# Fitting a minibinder to a pentatricopeptide repeat protein

A helical surface that mixes leucines and isoleucines with acidic and basic side chains poses a chemical problem: a binder has to cover the greasy parts without leaving charges buried and unpaired. The site here, on a pentatricopeptide repeat-containing protein from Pentapetalae, was such a surface.

The target, possibly one domain of the protein: MLQRGLNPDAFTFSILISRFSNLGQIEVAKKLFDKMVASGLTPSIHVYDSLLKGFSLKGEPDEIIHMLHQMAAKGIVLDSKITSTILRCICDMSEDLDLAELLPKFAEQQSKEICVPCDALLIKIQKSLHKRQTCSA

The starting 76-residue minibinder: SEELEEELEEIIETYSFPEALIQLLQMLPYIYKIKKKNKGFSDEDYKKIRRIIRKALRKLLRMVEEEEEEEEEEEQ

Predicted structure:
């Protein structure tokens, strides 16, 4: 018995990945994702959203971080849906994790505009340090 | 720190949810670079700022969740 599409197309991979992730079988979903990429297919934002949700339910922060780096490297443009998913993933992570060390490429690649608060942030940090030195004296 | 918290609050209220997330996350590598280059910037200062940014991210999540609840109610 030979199926037509011996190699699943991007639509078929997306459906399977989403279904296995929703069933809690995230390792199967990840293997399908790896096969999808190895086949030269480009995962859609929905595929990333499904995987992030699945890894979050299993409590696998290393996999979540890896997925976010892949999304940033591929230039995925965020929408409100995946923003919600990313926020849930990040907020569920341990506060001991230093997000600055883990996520810097993602934020930088998502925006061409320089962060407006950078200069304002420097001023506020400098004021905080100055107040502390004055009190300690 | 209160001044920083107010600035982060302004970002959350001014930008769309994806842009607010990007702005908050973009601050993290910038602060980290300053910490590595500046001896007057203690590990405790860095932890405090990191906690403030995480608090802002949790507030942004609550706002997104509230909007999702409103959309679900309208669809019914």
């Amino acid at each position: 018995m030979l199926q037509r599409g011996l190699n699943p197309d991007a639509f078929t991979f997306s459906i399977l990945i989403s279904r296995f992730s929703n069933l809690g079988q995230i390792e199967v979903a990840k293997k399908l994702f790896d096969k999808m990429v190895a086949s030269g297919l480009t995962p859609s934002i929905h595929v990333y959203d499904s995987l992030l949700k699945g890894f979050s339910l299993k409590g696998e922060p290393d996999e979540i971080i890896h997925m976010l780096h892949q999304m940033a490297a591929k230039g995925i443009v965020l929408d409100s849906k995946i923003t919600s998913t990313i926020l849930r993933c990040i907020c569920d992570m341990s506060e001991d994790l230093d997000l600055a060390e883990l996520l810097p490429k993602f934020a930088e690649q998502q925006s061409k505009e320089i962060c407006v608060p950078c200069d304002a942030l420097l001023i506020k940090i400098q004021k905080s340090l100055h107040k502390r030195q004055t009190c300690s004296a | 720190s209160e001044e920083l918290e107010e600035e982060l609050e302004e970002i959350i209220e001014t930008y769309s949810f994806p842009e607010a997330l990007i702005q908050l996350l973009q601050m993290l590598p910038y602060i980290y670079k300053i910490k590595k280059k500046n001896k007057g910037f203690s590990d405790e200062d860095y932890k405090k700022i990191r906690r403030i940014i995480r608090k802002a991210l949790r507030k942004l999540l609550r706002m997104v969740e509230e909007e999702e609840e409103e959309e679900e109610e309208e669809e019914q």

All structures and changes in binding were computed, and none was checked by experiment. Each variant was built from the best design so far and compared with it; substitutions always refer to the binder.

## 1. Y32D, I34V, D45I

Binder Y32 hydrogen-bonded to target E101, I34 touched target L122, and D45 paired with target R132. Replacing them was predicted to weaken binding. V34 kept its contact and I45 found target L129, but the polar bonds vanished, and D32 may have repelled E101.

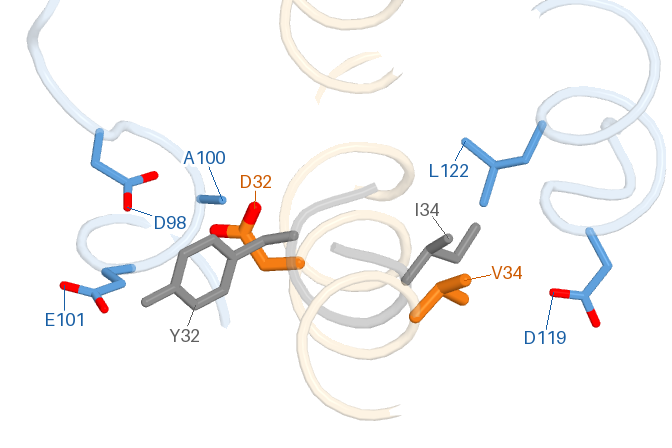
I34V and Y32D, with old side chains gray, new ones orange, and target residues including E101 and L122 blue. Dashes in these pictures mark polar contacts in a single prediction; the text follows the consensus of the predictions, so the two can differ.

## 2. Q23I, K48R, E68L

Binder Q23 grazed target residues 115–117, K48 sat near target R132, and E68 bonded to target S84 and R88. This variant was predicted to bind better and was carried forward. I23 met target I114 and C118, L68 met target S80, and R48 still faced a like charge. Added nonpolar packing plausibly outweighed the lost polar bonds.

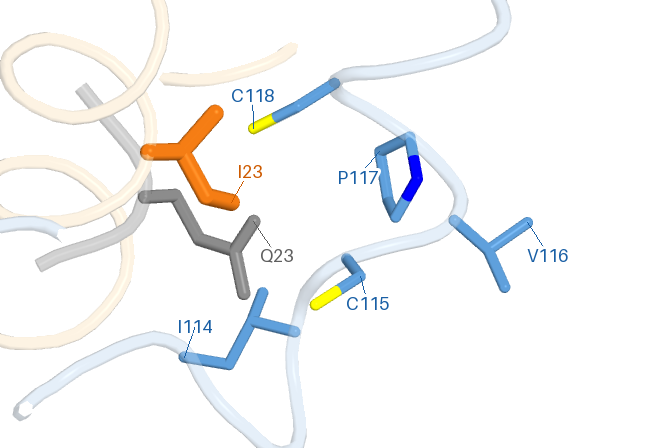
Q23I beside target I114 through C118.

## 3. I23M, L61D, E65D

Binder I23 touched target I114 and C118. In helix 3, L61 covered target S84, L87, R88 and C91, while E65 paired with R88. Predicted binding was sharply reduced. M23 retained C118 and D61 took over the salt bridge, but the binder shifted, probably because aspartate could not replace leucine's hydrophobic bulk.

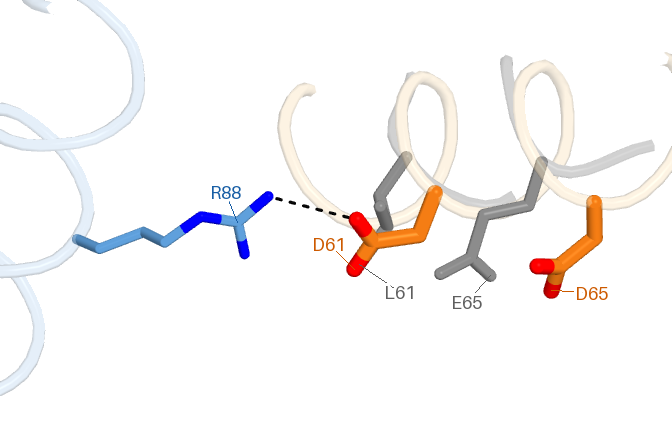
L61D and E65D near target R88, with the old binder laid onto the new pose.

## 4. E7A, Y15R

In binder helix 1, E7 touched target L121 and paired with target K124; loop residue Y15 rested on target P117. The substitutions were predicted to be tolerated but were not kept. A7 only brushed L121, as R15 did P117, suggesting the old contacts were dispensable.

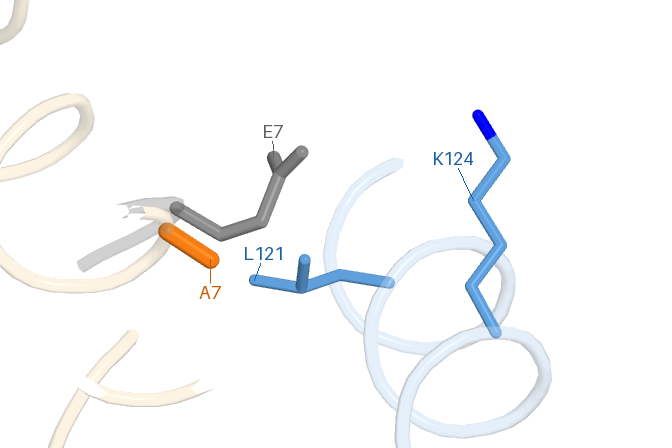
E7A near target L121 and K124.

## 5. M27V, G40N, E75N

M27, in binder helix 2, lay against target L121, while G40 and E75 had no lasting partners. The combination was predicted to strengthen binding and became the best design so far. V27 engaged target L122 and I125, N40 grazed target Q133, and N75 stayed free. Valine's fit seemed the likeliest contributor, though it was not tested alone.

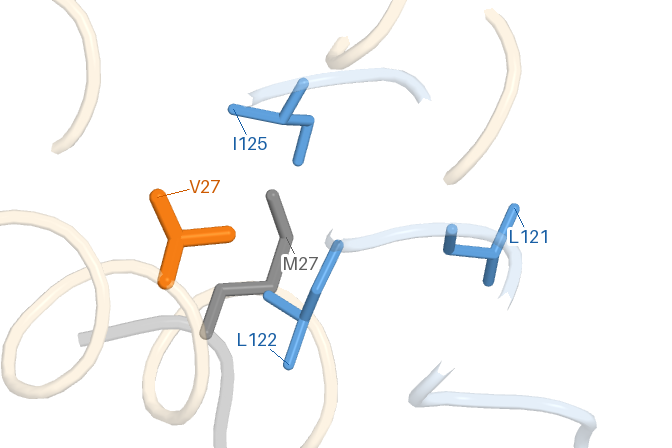
M27V among target L121, L122 and I125.

## 6. I22Y, E65W

Binder I22 nestled among target F106, Q110, S111 and I114, and E65 paired with target R88. These changes were predicted to be very damaging. Y22 traded Q110 and S111 for target L78 and A107, while W65 lay against R88 without a salt bridge. Both crowding and lost charge pairing could have contributed.

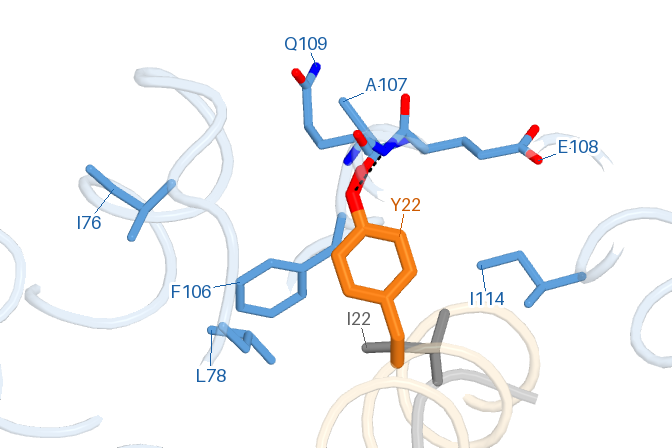
I22Y near target L78, F106, A107 and I114.

## 7. S1K, Y15H, L60D

Binder S1 skimmed target R132, Y15 touched target V116 and L121, and L60 covered target L87. The variant was predicted to bind far worse. It could not be placed reliably, leaving its contacts unknown, but a charge facing greasy L87 was a plausible cause.

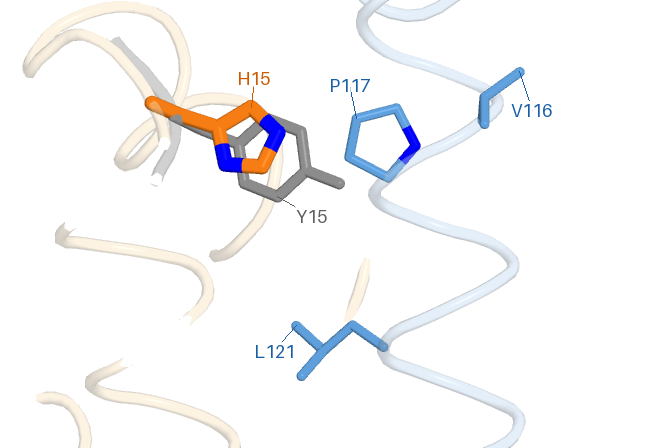
Y15H with target V116, P117 and L121.

## 8. P18W, I22L, L60W

Binder P18 sat on target L78 and D79, I22 in the patch around target F106, and L60 on target L87. The substitutions were predicted to diminish binding. W18 reached farther, to target L68, M71 and A72, and W60 retained L87, but L22 held only target I114. The extra reach apparently did not repay the disturbed packing.

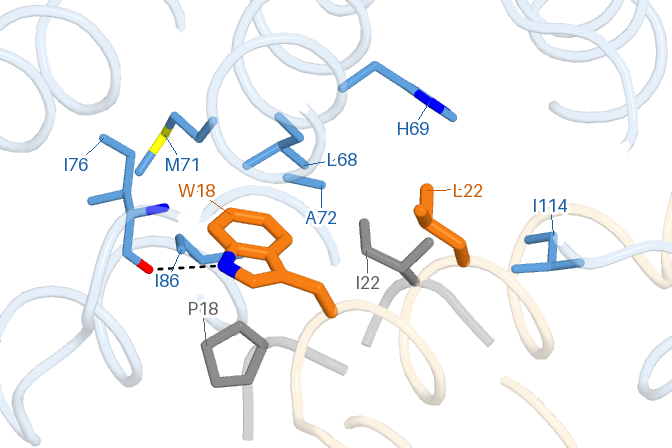
P18W and I22L near target M71, A72 and I114, with the old binder laid onto the new pose.

## 9. E7Y, P18Y, Y46N

Binder E7 paired with target K124, P18 touched target L78 and D79, and Y46 hydrogen-bonded to target D98. Predicted binding was greatly reduced. Y7 gained packing but lost its salt bridge, Y18 kept only L78, and N46 seemed too short to hold D98. Any of these could have mattered.

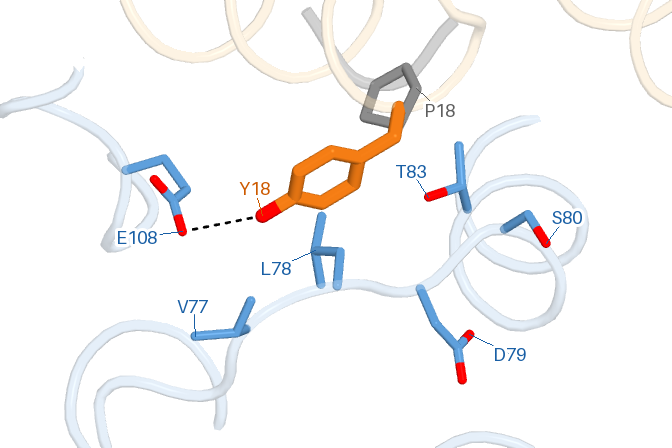
P18Y near target L78 and D79.

## 10. Y30F, N38D, R54Y

Binder Y30 hydrogen-bonded to target Q126, N38 grazed target Q133, and R54 bonded to the target backbone at I90 and S94. Predicted binding was essentially unchanged, and the variant was set aside. F30 still covered target L122 and Q126, D38 had no steady partner, and Y54 found the backbone of target L97, perhaps compensating for the lost bonds.

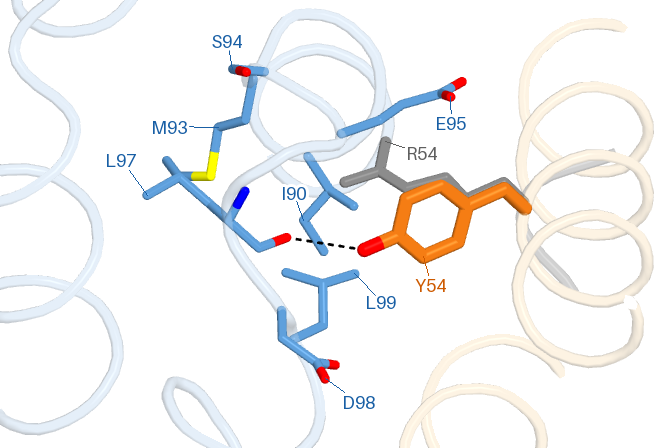
R54Y near target I90, S94, E95 and L97.

## 11. Q26K, Y30F

In binder helix 2, Q26 touched target A107, and Y30 met target L122 and Q126. The pair was predicted to be advantageous and was kept. K26 added a salt bridge to target E108, a hydrogen bond to target S111 and packing against target C118. F30 preserved the ring's packing without its hydrogen bond, so lysine's new interactions offered the likelier explanation.

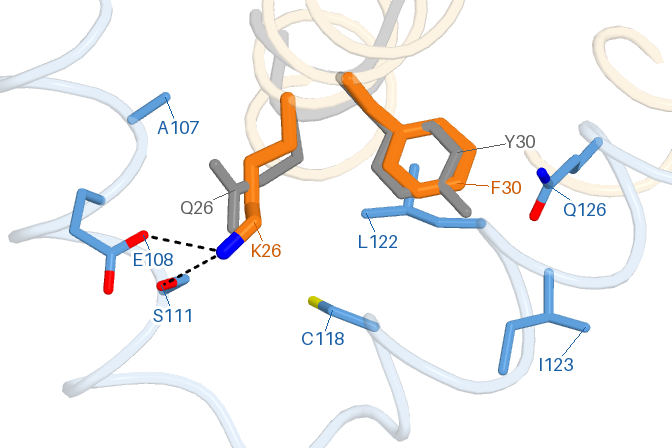
Q26K and Y30F with target E108, S111, L122 and Q126.

## 12. E19I, L28F

Binder E19 lay across target I114 and V116, and L28 touched target A100. The resulting design was predicted to bind worse. I19 lost V116; F28 added target L99, but neighbouring binder P29 lost A100. Greater hydrophobicity seemingly came with a poorer fit.

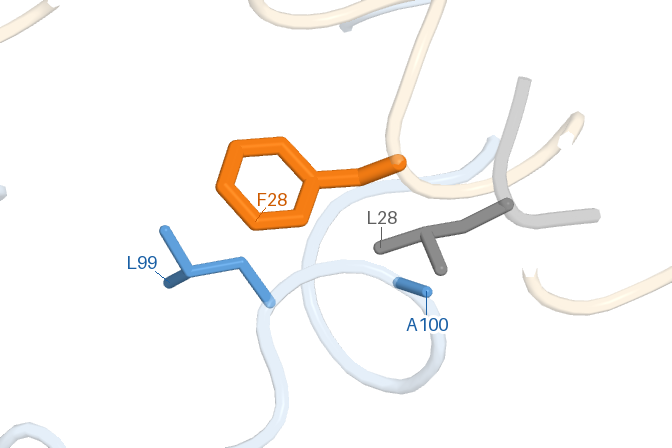
L28F beside target L99 and A100.

## 13. Y15I, Y46N, V64T

Binder Y15 touched target V116 and L121, Y46 held target D98, and V64 met target S80 and S84. Exchanging them was predicted to weaken binding. T64 hydrogen-bonded to S84, but I15 and N46 disengaged. Since losing Y15 had been tolerated earlier, releasing D98 was the stronger suspect.

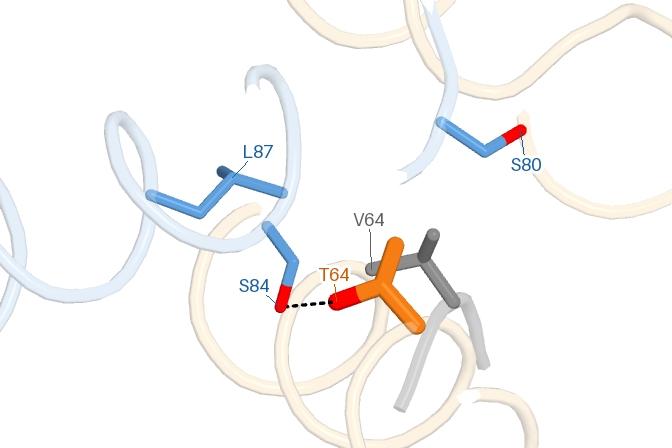
V64T near target S80, S84 and L87.

## 14. E7A, Y15F, R50K

Binder E7 paired with target K124, Y15 touched target V116 and L121, and R50 bonded to the target backbone at E95 and D96. Predicted binding was reduced. A7 grazed target I125, F15 met target P117 and L121, and K50 lost contact. E7A and Y15 replacement had been tolerated before, suggesting that lysine could not reproduce arginine's hydrogen bonding.

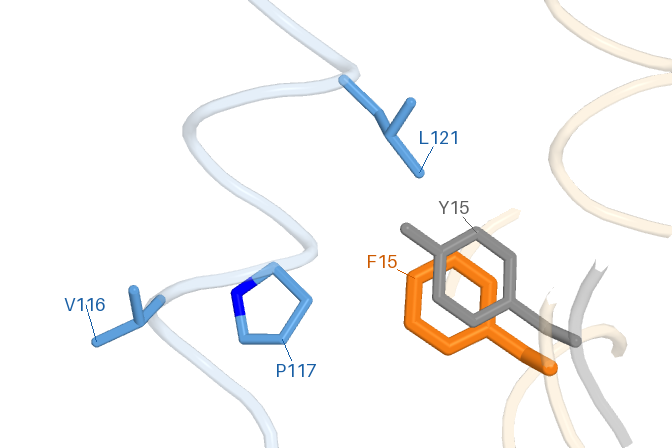
Y15F beside target V116, P117 and L121.

## 15. L21F, L57F, L60R

Binder L21, L57 and L60 converged on target L87, with L21 also touching target T83 and I86. Replacing all three was predicted to be severely damaging. No dependable complex emerged; bulky rings and a charge may have disrupted the leucine cluster.

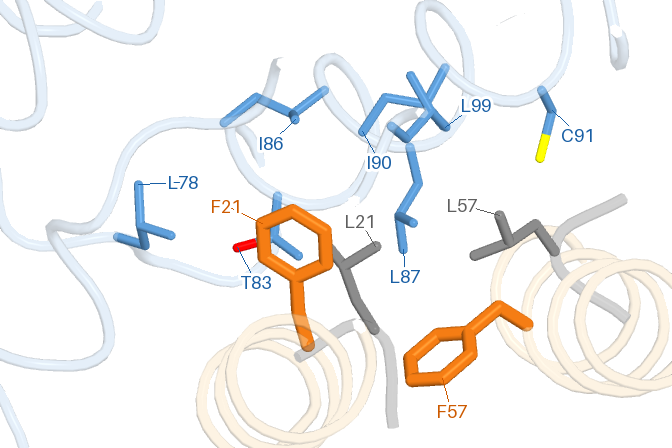
L21F and L57F with target T83, I86 and L87.

## 16. S1Y, P18Y, L57V

Binder S1 rested on target R132, P18 on target L78 and D79, and L57 on target L87. This variant was predicted to bind much worse. Its placement was too uncertain for contacts to explain why, although every variant replacing P18 had fared poorly.

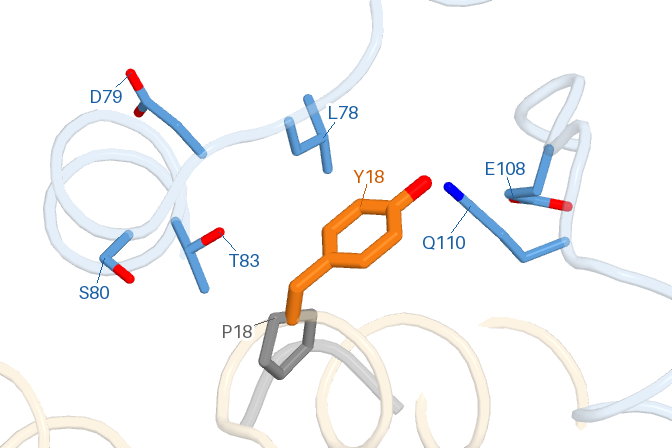
P18Y with target L78, D79 and S80.

## 17. I11V, F17L, R48Y

Binder I11 brushed target I125, F17 skimmed target S80 and T83, and R48 sat near target R132. The changes were predicted to diminish binding greatly. V11 met target L121, L17 remained peripheral, and Y48 removed the like-charge pairing. The contacts did not explain the loss.

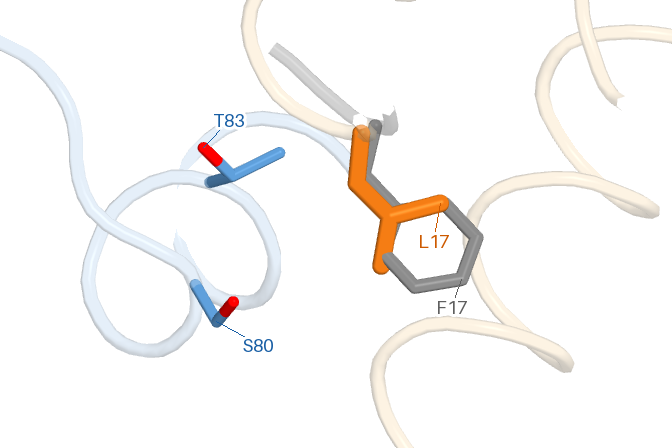
F17L near target S80 and T83.

## 18. E10Y, Y15F

Binder E10 formed a salt bridge with target K124, and Y15 touched target V116 and L121. Predicted binding was about the same, and neither substitution was kept. Y10 only grazed L121 while F15 preserved the ring's contacts, suggesting that the salt bridge and hydroxyl added little.

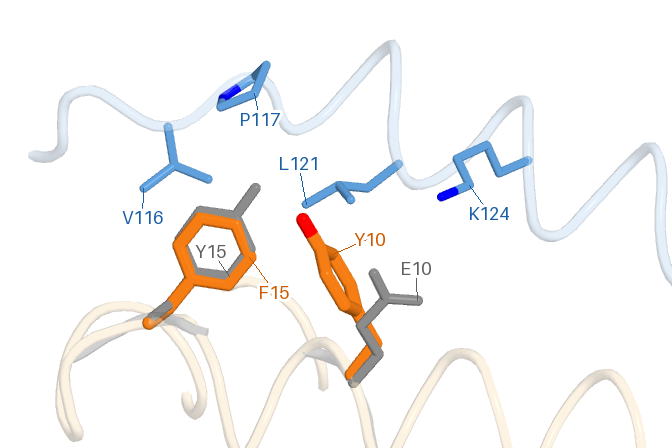
Y15F and E10Y near target V116, L121 and K124.

## What this target wants from a binder

The best design overall carried Q23I, Q26K, M27V, Y30F, G40N, K48R, E68L and E75N, and was predicted to bind far better than the start, with a confidently modelled interface.

Its sequence: SEELEEELEEIIETYSFPEALIILLKVLPFIYKIKKKNKNFSDEDYKRIRRIIRKALRKLLRMVEEELEEEEEENQ

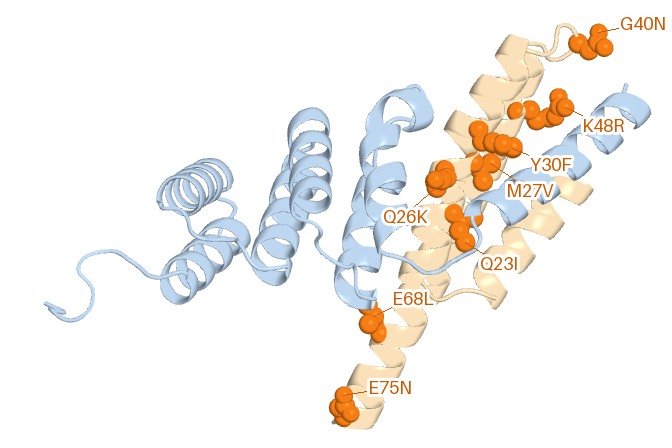
The final complex, with the target pale blue, the binder pale orange and substituted side chains as orange spheres.

Because substitutions came in groups, single-position lessons remained inferences. The predictions favored an aliphatic centre: binder L21, L57, L60 and L61 around target L87, I22 against target F106, and I23 and V27 along target V116 to I125, with compact P18 beside target L78.

Around that centre, they favored long polar side chains that reached partners: binder K26 to target E108, Y46 to target D98, R50 to the backbone of the target's acidic loop, and E65 to target R88. Binder positions 7, 10, 15 and 54 appeared more forgiving. The predictions argued against charges in the leucine cluster, larger rings at binder positions 18, 22 and 28, and shorter side chains at 46 and 50.